# Editing a three-helix minibinder against an exonuclease domain

An aspartate sat at the end of a strand in this binding site, a negative charge right beside a stretch of hydrophobic side chains. It belonged to the target, an exonuclease domain-containing protein from the Microgenomates group, and facing it was a 65-residue minibinder. Nothing here was measured: every structure and every effect on binding came from a model.

Target sequence: MTYSFVDIETTGTSTRHDRIIEIGILRVENDKIVKKYNQLINPETHVSPFITQITGIIPDDLEDAPTFEIVKDEVYELLRDSIFVAHNVRFDHGFLKNEFKRFDMQFSMKQLCTVRLSRTLFPEHRHHNLDAIIERFNITCTN

Starting binder: QEGEYNIFLFFIFFKAARRSSSEEEAKKIFEQIRKAAKKVAEKSGNSSFFPFESLLFQLFSLIYQ

A model of the two together, with the target as the first chain:
């Protein structure tokens, strides 16, 4: 079974109007990490100081980074023929779908949402956002 | 399912490690996740624990060495 674990940072929350500025991918085949990919991506637009504050990504680093056009074929090959895993998977998959669409590339993967997994595994918990989950691991598992 | 639980735990570690300010913080989260996976594997016969533990070590090594 092949999984791609994906995490992105963006210029905002709109898959149609905002751009990816960082992508992390782990491709796992049969319990082995076969590829680790981390890439800053030049969004070719302004990045607000608010985004810098919450992501830690400064505009100078983005200016020197490749655009999505430069990395698109490598990213596509890393993700193809895998189950796409992300937290709130519509966000990460949706951003990638729109980035690929700019270059007439179709992108649609089988999706696995870790928010949905968290609700199934821990129905007794109230909050399933990533910060809440990580905090619970730090508190609950120390006992 | 144990497989889905392990996928969830691996992703949580993946995200936590990307956001950790230090290797020591990441190591604490790693140990908590490994412990959680071990408890579930013990209930279901341990068939998937060692492959999953190996995967966690692979990720930790790739990030910190």
């Amino acid at each position: 079974m092949t999984y791609s674990f994906v995490d992105i940072e963006t210029t905002g929350t709109s898959t149609r109007h905002d751009r990816i500025i960082e992508i992390g991918i782990l491709r796992v085949e049969n319990d082995k990490i076969v590829k680790k990919y981390n890439q800053l991506i030049n969004p070719e637009t302004h990045v607000s100081p608010f985004i810098t504050q919450i992501t830690g990504i400064i505009p100078d680093d983005l200016e020197d980074a490749p655009t999505f056009e430069i990395v698109k074929d490598e990213v596509y090959e890393l993700l193809r023929d895998s189950i796409f895993v992300a937290h709130n998977v519509r966000f990460d998959h949706g951003f990638l779908k729109n980035e690929f669409k700019r270059f007439d590339m179709q992108f649609s993967m089988k999706q696995l949402c870790t928010v949905r997994l968290s609700r199934t595994l821990f129905p007794e918990h109230r909050h399933h956002n990533l910060d809440a989950i990580i905090e619970r691991f730090n508190i609950t598992c120390t006992n | 399912q144990e497989g889905e639980y392990n996928i969830f735990l691996f992703f949580i570690f993946f995200k936590a490690a990307r956001r950790s300010s230090s290797e020591e913080e990441a190591k604490k989260i790693f140990e908590q996740i490994r412990k959680a996976a071990k408890k579930v594997a013990e209930k279901s016969g341990n068939s998937s624990f060692f492959p999953f533990e190996s995967l966690l070590f692979q990720l930790f090594s790739l990030i910190y060495q």

That aspartate was target D7, and it formed salt bridges with the binder's K15 and R18. The same binder helix, helix 1, laid F11 and F14 against the target's strands and F8 against its helices. Binder helix 2 reached target F137, while helix 3 lay along target D31 to K36.

At each step, a script applied edits to the current lead, the best design so far. The edits came in threes, so any explanation that singles one out is an inference.

## Step 1: E4→L, F10→L, S44→R

The predicted binding call for E4→L, F10→L and S44→R was a gain. In helix 1, position 4 lost a charge beside target L117, which may have suited that oily spot, although the leucine only grazed it. Binder L10 kept target F5 but gave up L26 and V28, and R44 in helix 2 found no steady partner. Meanwhile, binder F8, I12 and F14 picked up target T114, L130 and G24 respectively, so helix 1 may have settled in better. This variant became the current lead.

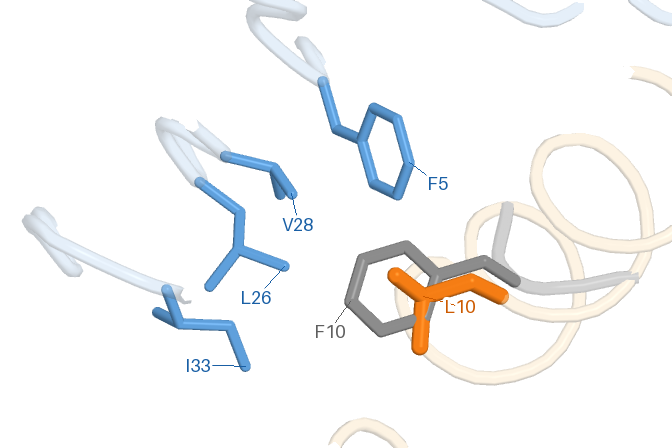
Binder F10→L near target F5, L26 and V28, with the old side chain in gray, the new one in orange and target residues in blue. Only one of the repeated predictions is pictured each time, with dashes for its possible hydrogen bonds; some don't hold up in repeat predictions, and the text doesn't count them.

## Step 2: F11→M, R19→K, Q58→N

The variant with F11→M, R19→K and Q58→N came out about level in predicted affinity. Methionine, flexible and hydrophobic, kept the old ring's contacts except target H87. Binder K19 traded a salt bridge with target D131 for one with target E9, and the shorter N58 lost a hydrogen bond to the backbone of target I33. New packing by binder I7 and I12 may have compensated. The current lead stayed.

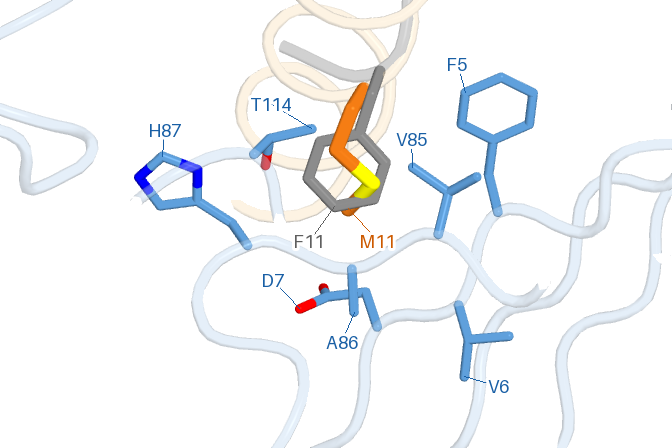
Binder F11→M among target F5, V85, A86, H87 and T114.

## Step 3: F8→L, A36→S, L55→F

With F8→L, A36→S and L55→F, modelled binding strength seemed far lower than for the current lead. Leucine at position 8 lost target L117, F122 and I133, suggesting it was too small for that hollow between helices. Binder F55 held target D31 but let go of K32 and I33. Binder S36 added a hydrogen bond to the backbone of target F137, but the set was dropped.

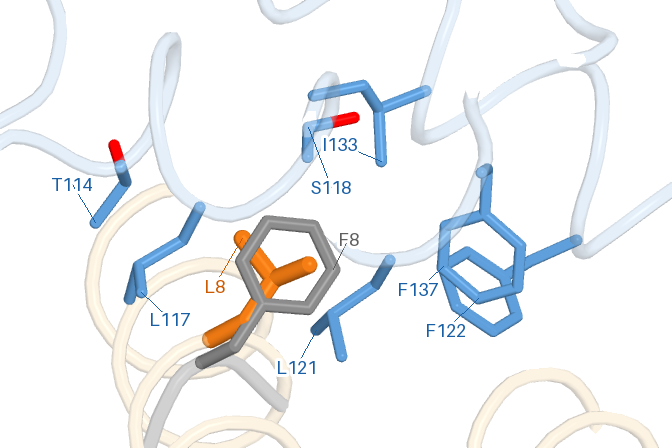
Binder F8→L among target L117, S118, L121, F122 and I133.

## Step 4: F11→Y, R18→N, K35→M

When F11→Y, R18→N and K35→M were introduced, predicted binding declined. Tyrosine kept the ring's packing and added hydrogen bonds to the backbone of target V6 and H87. But the short, neutral N18 gave up arginine's salt bridges to target D7 and E22 and its hydrogen bond to target N38, a plausible cost. Binder M35 also lost touch with target C141. None of the edits was kept.

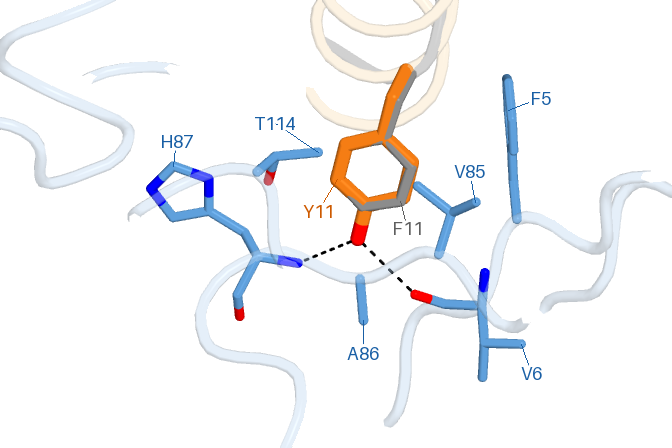
Binder F11→Y beside target F5, V6 and H87.

## Step 5: I12→N, K15→S, K39→R

For I12→N, K15→S and K39→R, the computed call was a loss. The polar N12 left target L130 and I133 for F137. Serine at 15 lost both lysine's salt bridge to target D7 and its packing on target H87 and L130, a reminder that lysine offers a hydrocarbon stem as well as a charge. Position 39 had hardly touched the target to begin with. The current lead was unchanged.

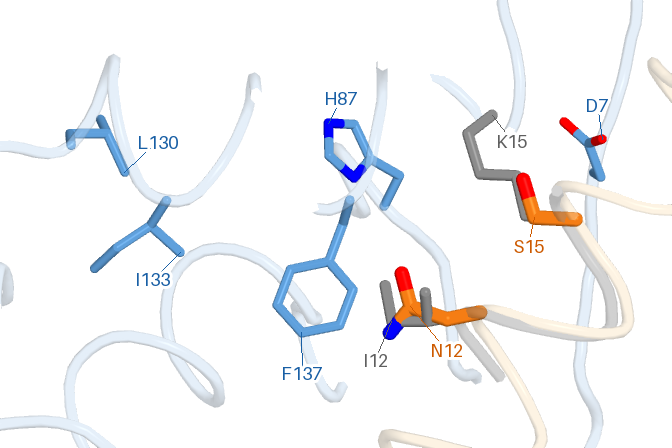
Binder I12→N and K15→S near target D7, H87, L130 and I133.

## Step 6: F14→L, L55→M, L59→P

Predicted affinity fell sharply for the F14→L, L55→M and L59→P variant. The model could not place it reliably, leaving no new contacts to read. Binder F14 had covered target F5 to D7 and G24 to L26, a broad surface for a leucine. Proline, which lacks a backbone NH, may also have disrupted helix 3. The variant was discarded.

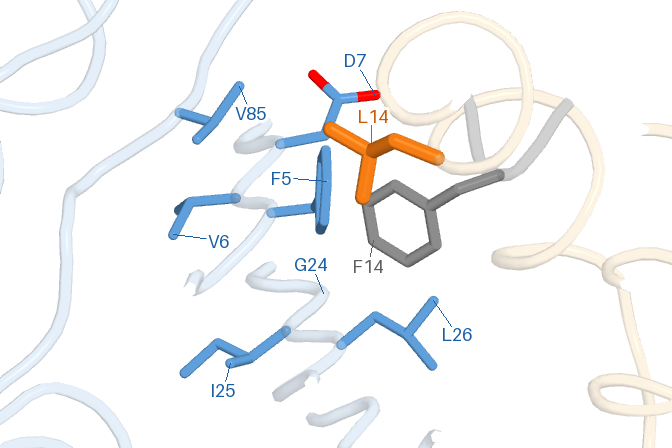
Binder F14→L with target F5, V6, D7, G24, I25 and L26.

## Step 7: F8→Q, F14→V, Q32→V

Binding for the F8→Q, F14→V and Q32→V variant was predicted to be much weaker, and its position on the target was uncertain. Two widely packed rings had gone at once, one for a polar side chain and one for a small branched one, which probably left helix 1 poorly anchored. The effect of valine at binder position 32 could not be separated out. Nothing carried forward.

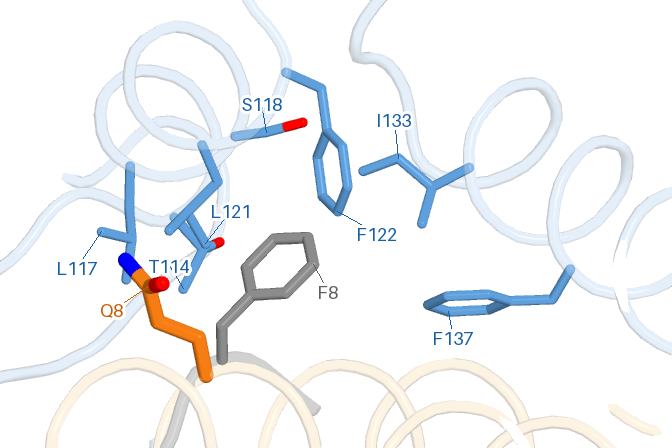
Binder F8→Q near target L117, L121, F122 and I133, with the variant laid onto the earlier design's pose.

## Step 8: I12→K, K28→L, Q58→W

Once I12→K, K28→L and Q58→W went in, modelled binding dropped steeply. The binder shifted, and K12 lay against target I134 instead of L130 and I133. A charge was probably unwelcome among those hydrophobic residues. The bulky W58 lost glutamine's hydrogen bond to target I33 and only brushed that residue, while position 28 stayed clear of the interface. The current lead remained.

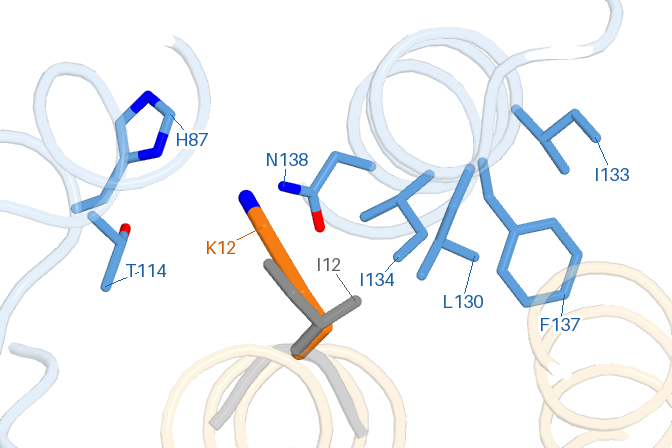
Binder I12→K near target L130, I133 and I134.

## Step 9: F8→W, L55→Y, I63→V

The model's call on F8→W, L55→Y and I63→V was a large loss. Tryptophan kept most of the old contacts and traded target T114 for F137, but binder I12 and K15 lost packing, as though the larger ring had nudged the helix. Binder Y55 hydrogen-bonded to target D31 while losing K32 and I33, much as phenylalanine had lost them. Binder V63 fell short of target K36. These edits were set aside.

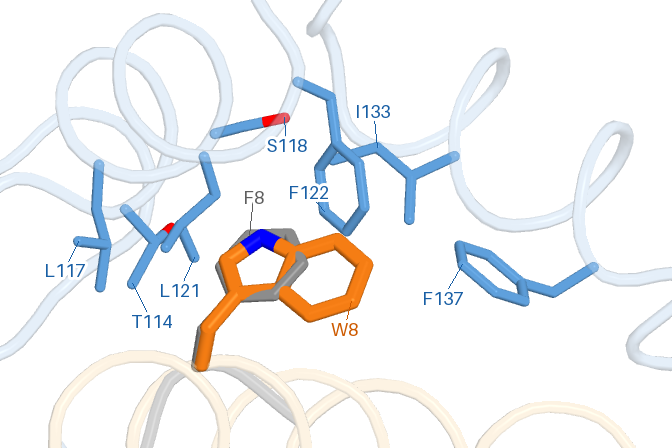
Binder F8→W among target T114, L117, L121, F122 and F137.

## Step 10: L4→M, I12→Y, L59→F

The L4→M, I12→Y and L59→F variant lost predicted affinity. Binder Y12 kept target L130 and I133 and added hydrogen bonds to H87 and T114. Binder M4 rested on target L117, and F59 kept leucine's partners. The edited positions therefore did not explain the result, although binder F8, K15 and R18 each lost a contact, perhaps from crowding. The current lead held.

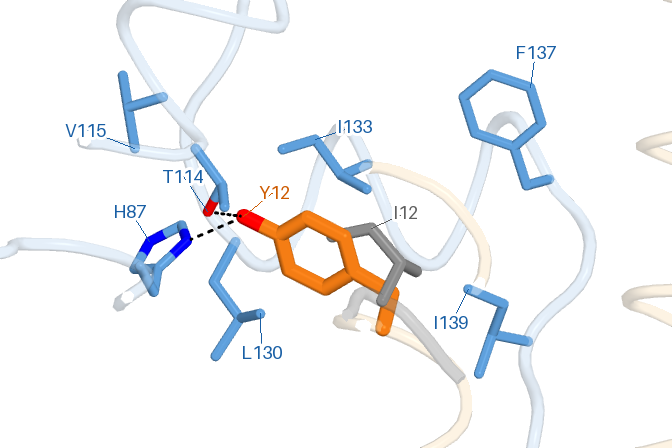
Binder I12→Y with target H87, T114, L130 and I133.

## Step 11: L4→F, F11→Y, Q32→E

Computed binding strength with L4→F, F11→Y and Q32→E seemed lower than for the current lead. Binder F4 settled against target L112 and L117, and Y11 repeated its backbone hydrogen bonds. Binder E32 left target F137 and C141 for N138, perhaps because a charge suited that hydrophobic patch poorly. Burying tyrosine's hydroxyl may also have cost as much as its bonds returned. The set was not kept.

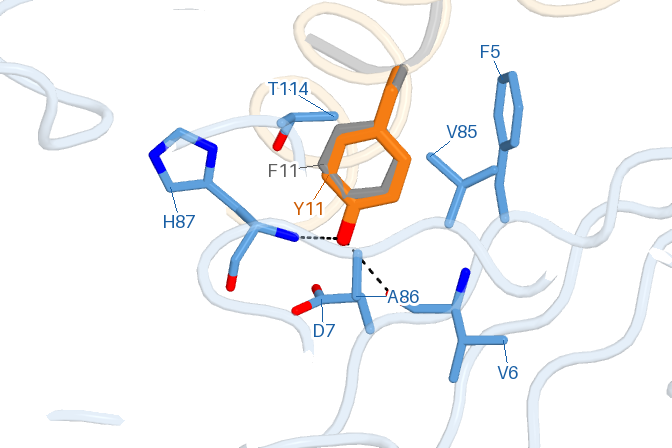
Binder F11→Y among target V6, V85, A86 and H87.

## Step 12: L9→I, F11→Y, I63→K

Adding L9→I, F11→Y and I63→K made predicted binding decline sharply. Binder I9 still met target F137, K63 still skimmed target K36, and Y11 bonded as before. As in both earlier Y11 variants, binder R18's hydrogen bond to the backbone of target D7 was missing, and here I12 and K15 lost packing too. The contacts did not account for so large a drop. The current lead stood.

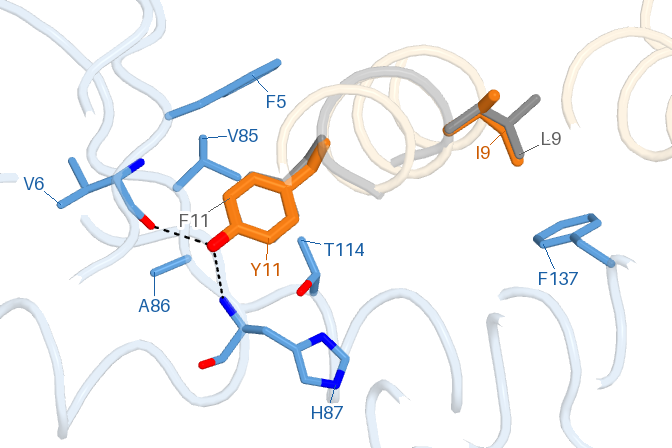
Binder F11→Y and L9→I with target V6, H87 and F137.

## Step 13: R19→A, L59→E, L62→F

R19→A, L59→E and L62→F were called a heavy loss in predicted binding. Alanine removed the salt bridge to target D131 and the packing on L130. In helix 3, E59 lost target L26 and put a charge against target I33, while F62 no longer touched the target steadily. The binder shifted, plausibly because both helices had lost grip. All three edits were dropped.

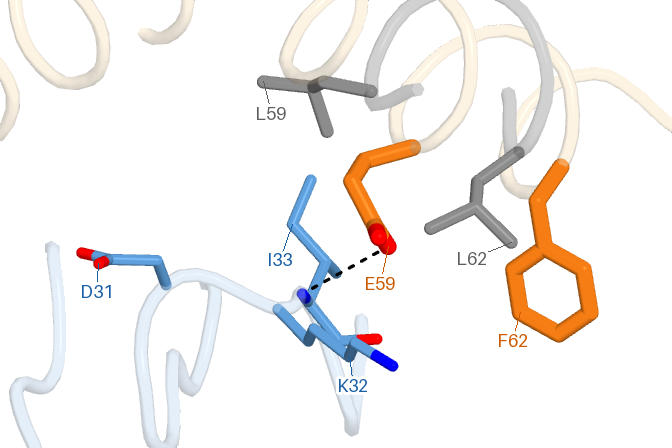
Binder L59→E and L62→F near target D31, K32 and I33, with the old binder laid onto the new pose.

## Step 14: F11→D, F14→W, L55→A

The variant carrying F11→D, F14→W and L55→A showed a large fall in predicted affinity. Binder W14 kept the old ring's partners. Binder D11 hydrogen-bonded to target T114 but lost A86 and H87, and it put a negative charge in a largely nonpolar pocket, a likely penalty. Binder K15 also lost its salt bridge to target D7, and A55 barely reached the target. The current lead was retained.

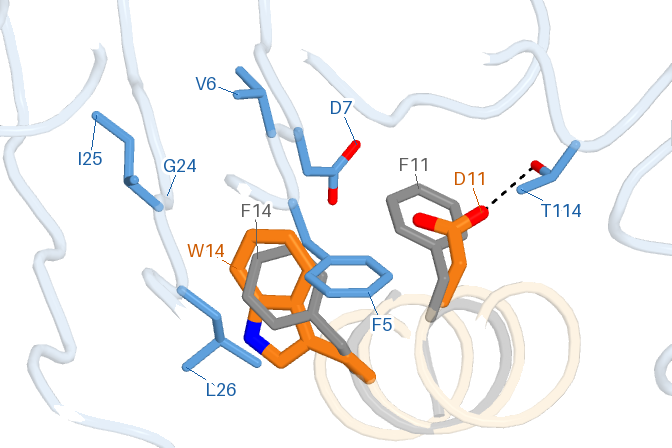
Binder F14→W and F11→D with target F5, D7, L26 and T114.

## Step 15: E2→M, L9→F, P51→K

With E2→M, L9→F and P51→K, modelled binding strength seemed higher than for the current lead. In a shifted pose, M2 in the binder's opening loop packed against target Y3, V28 and D31, with a backbone hydrogen bond to D31. Glutamate had made no steady contact and may have been repelled by that aspartate. Binder F9 reached target F122 as well as F137, extending the aromatic cluster, while K51 had no steady partner. This became the current lead.

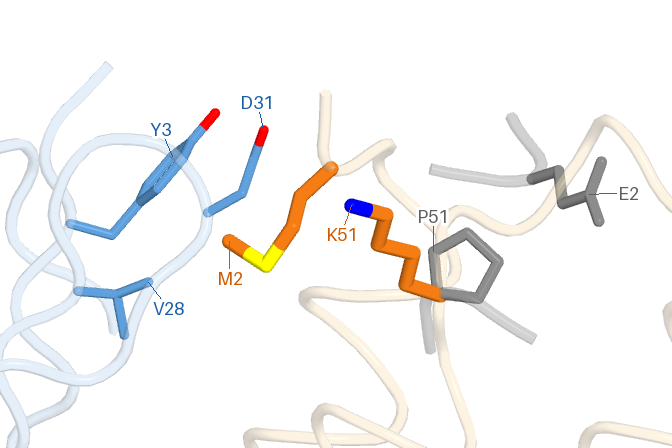
Binder E2→M and P51→K near target Y3, V28 and D31, with the old binder laid onto the new pose.

## Step 16: Q1→Y, L10→M, E25→Q

When Q1→Y, L10→M and E25→Q entered the current lead, predicted binding fell a long way. Binder M10 kept target F5, and Q25 kept its hydrogen bond to target T142. Binder Y1 made a backbone hydrogen bond to target D31, but its neighbour M2 lost packing on target V28 and D31. The loop may have been disturbed, though these modest changes explained the drop poorly. The edits were not adopted.

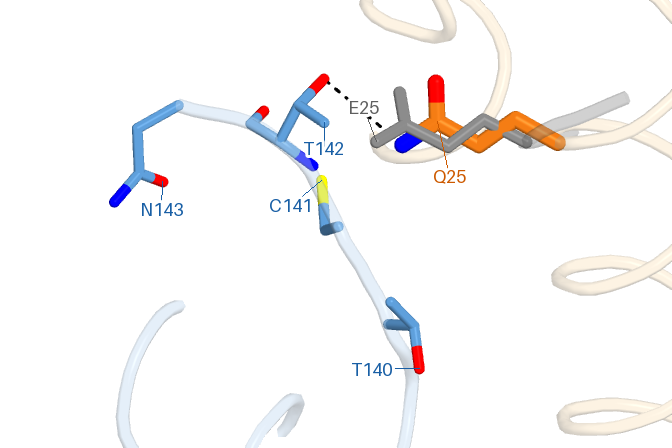
Binder E25→Q near target T140, C141, T142 and N143.

## Step 17: Q32→R, R44→Q, L59→A

The predicted verdict on Q32→R, R44→Q and L59→A was a loss. Binder R32 kept a hydrogen bond to the backbone of target T140. Binder R44 had by now engaged target L121 and F122 and formed a salt bridge with E124, all of which glutamine gave up. Binder A59 only grazed target L26 and I33. Either shortened side chain could have been responsible, and the current lead stayed.

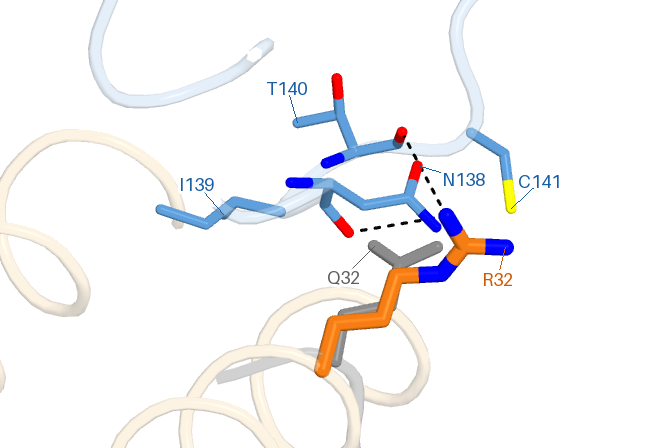
Binder Q32→R beside target N138, I139, T140 and C141.

## Step 18: M2→L, Y5→R, Q32→I

The M2→L, Y5→R and Q32→I variant gained predicted affinity. Binder L2 held on to target D31 but not Y3 or V28, and R5 kept target L121 but not F122. Binder I32 traded hydrogen bonds with target T140 for packing on F137 and N138. Binder F8 regained target T114, and I12 and A16 met target L130, so better seating of helix 1 may have outweighed the lost contacts. This variant took over as the current lead.

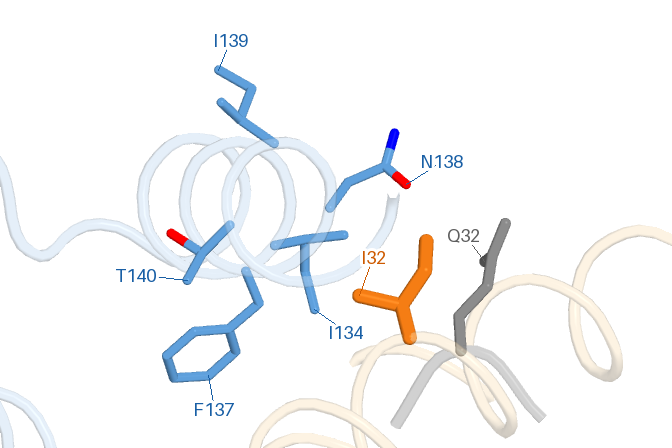
Binder Q32→I near target F137, N138 and T140.

## Step 19: F11→M, I32→S, R34→K

Expected binding strength with F11→M, I32→S and R34→K was far below that of the current lead. Binder M11 again lost target H87, the small, polar S32 left target F137 and N138 for I139, and position 34 had no steady contact either way. Since M11 had appeared in a level result in step 2, suspicion fell on the serine, though the surrounding sequence now differed. The variant was discarded.

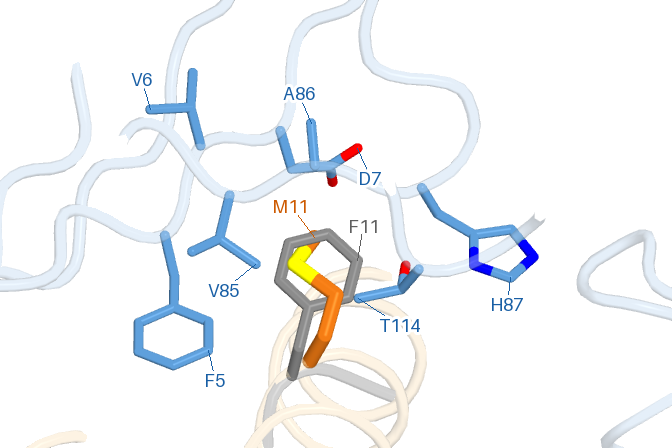
Binder F11→M with target F5, V85, H87 and T114.

## The final design

The best design overall came from step 18. It had a confidently modelled interface and was predicted to bind far better than the start, carrying E2→L, E4→L, Y5→R, L9→F, F10→L, Q32→I, S44→R and P51→K.

Final binder: QLGLRNIFFLFIFFKAARRSSSEEEAKKIFEIIRKAAKKVAEKRGNSSFFKFESLLFQLFSLIYQ

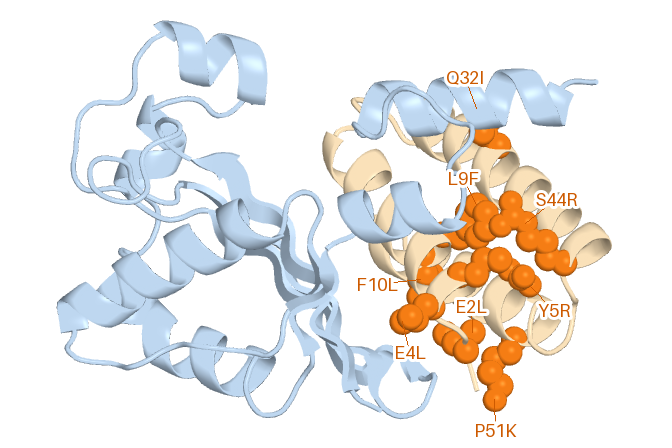
The whole final complex, with the target in pale blue, the binder in pale orange and the side chains that differ from the start as orange spheres.

## What this target wants from a binder

No edit was tested alone, so these preferences were inferred from sets. The predictions favored three phenylalanines on binder helix 1: F8 between target L117, L121, F122 and I133, F11 against target F5, V85 and H87, and F14 across the strands at target F5 and L26. Every variant that changed F8 or F14 fared far worse. At position 11, only methionine ever appeared in a level result.

Beside those rings, the predictions favored isoleucine at binder position 12 and long positive side chains at 15, 18 and 19, facing target D7, E22 and D131. The improved designs also brought hydrophobic residues to binder positions 2 and 4, phenylalanine to 9, isoleucine to 32 by target F137, and arginine to 44 by target L121. On helix 3, leucines at 55 and 59 were preferred along the target's L26 to I33 stretch.

The predictions argued against shrinking or enlarging the anchoring rings, placing charges at binder positions 11, 12 or 59, putting proline within helix 3, and cutting back the side chains that paired with the target's acids. Extra hydrogen bonds, like those from tyrosine at 11 or 12, were no guarantee of better predicted binding.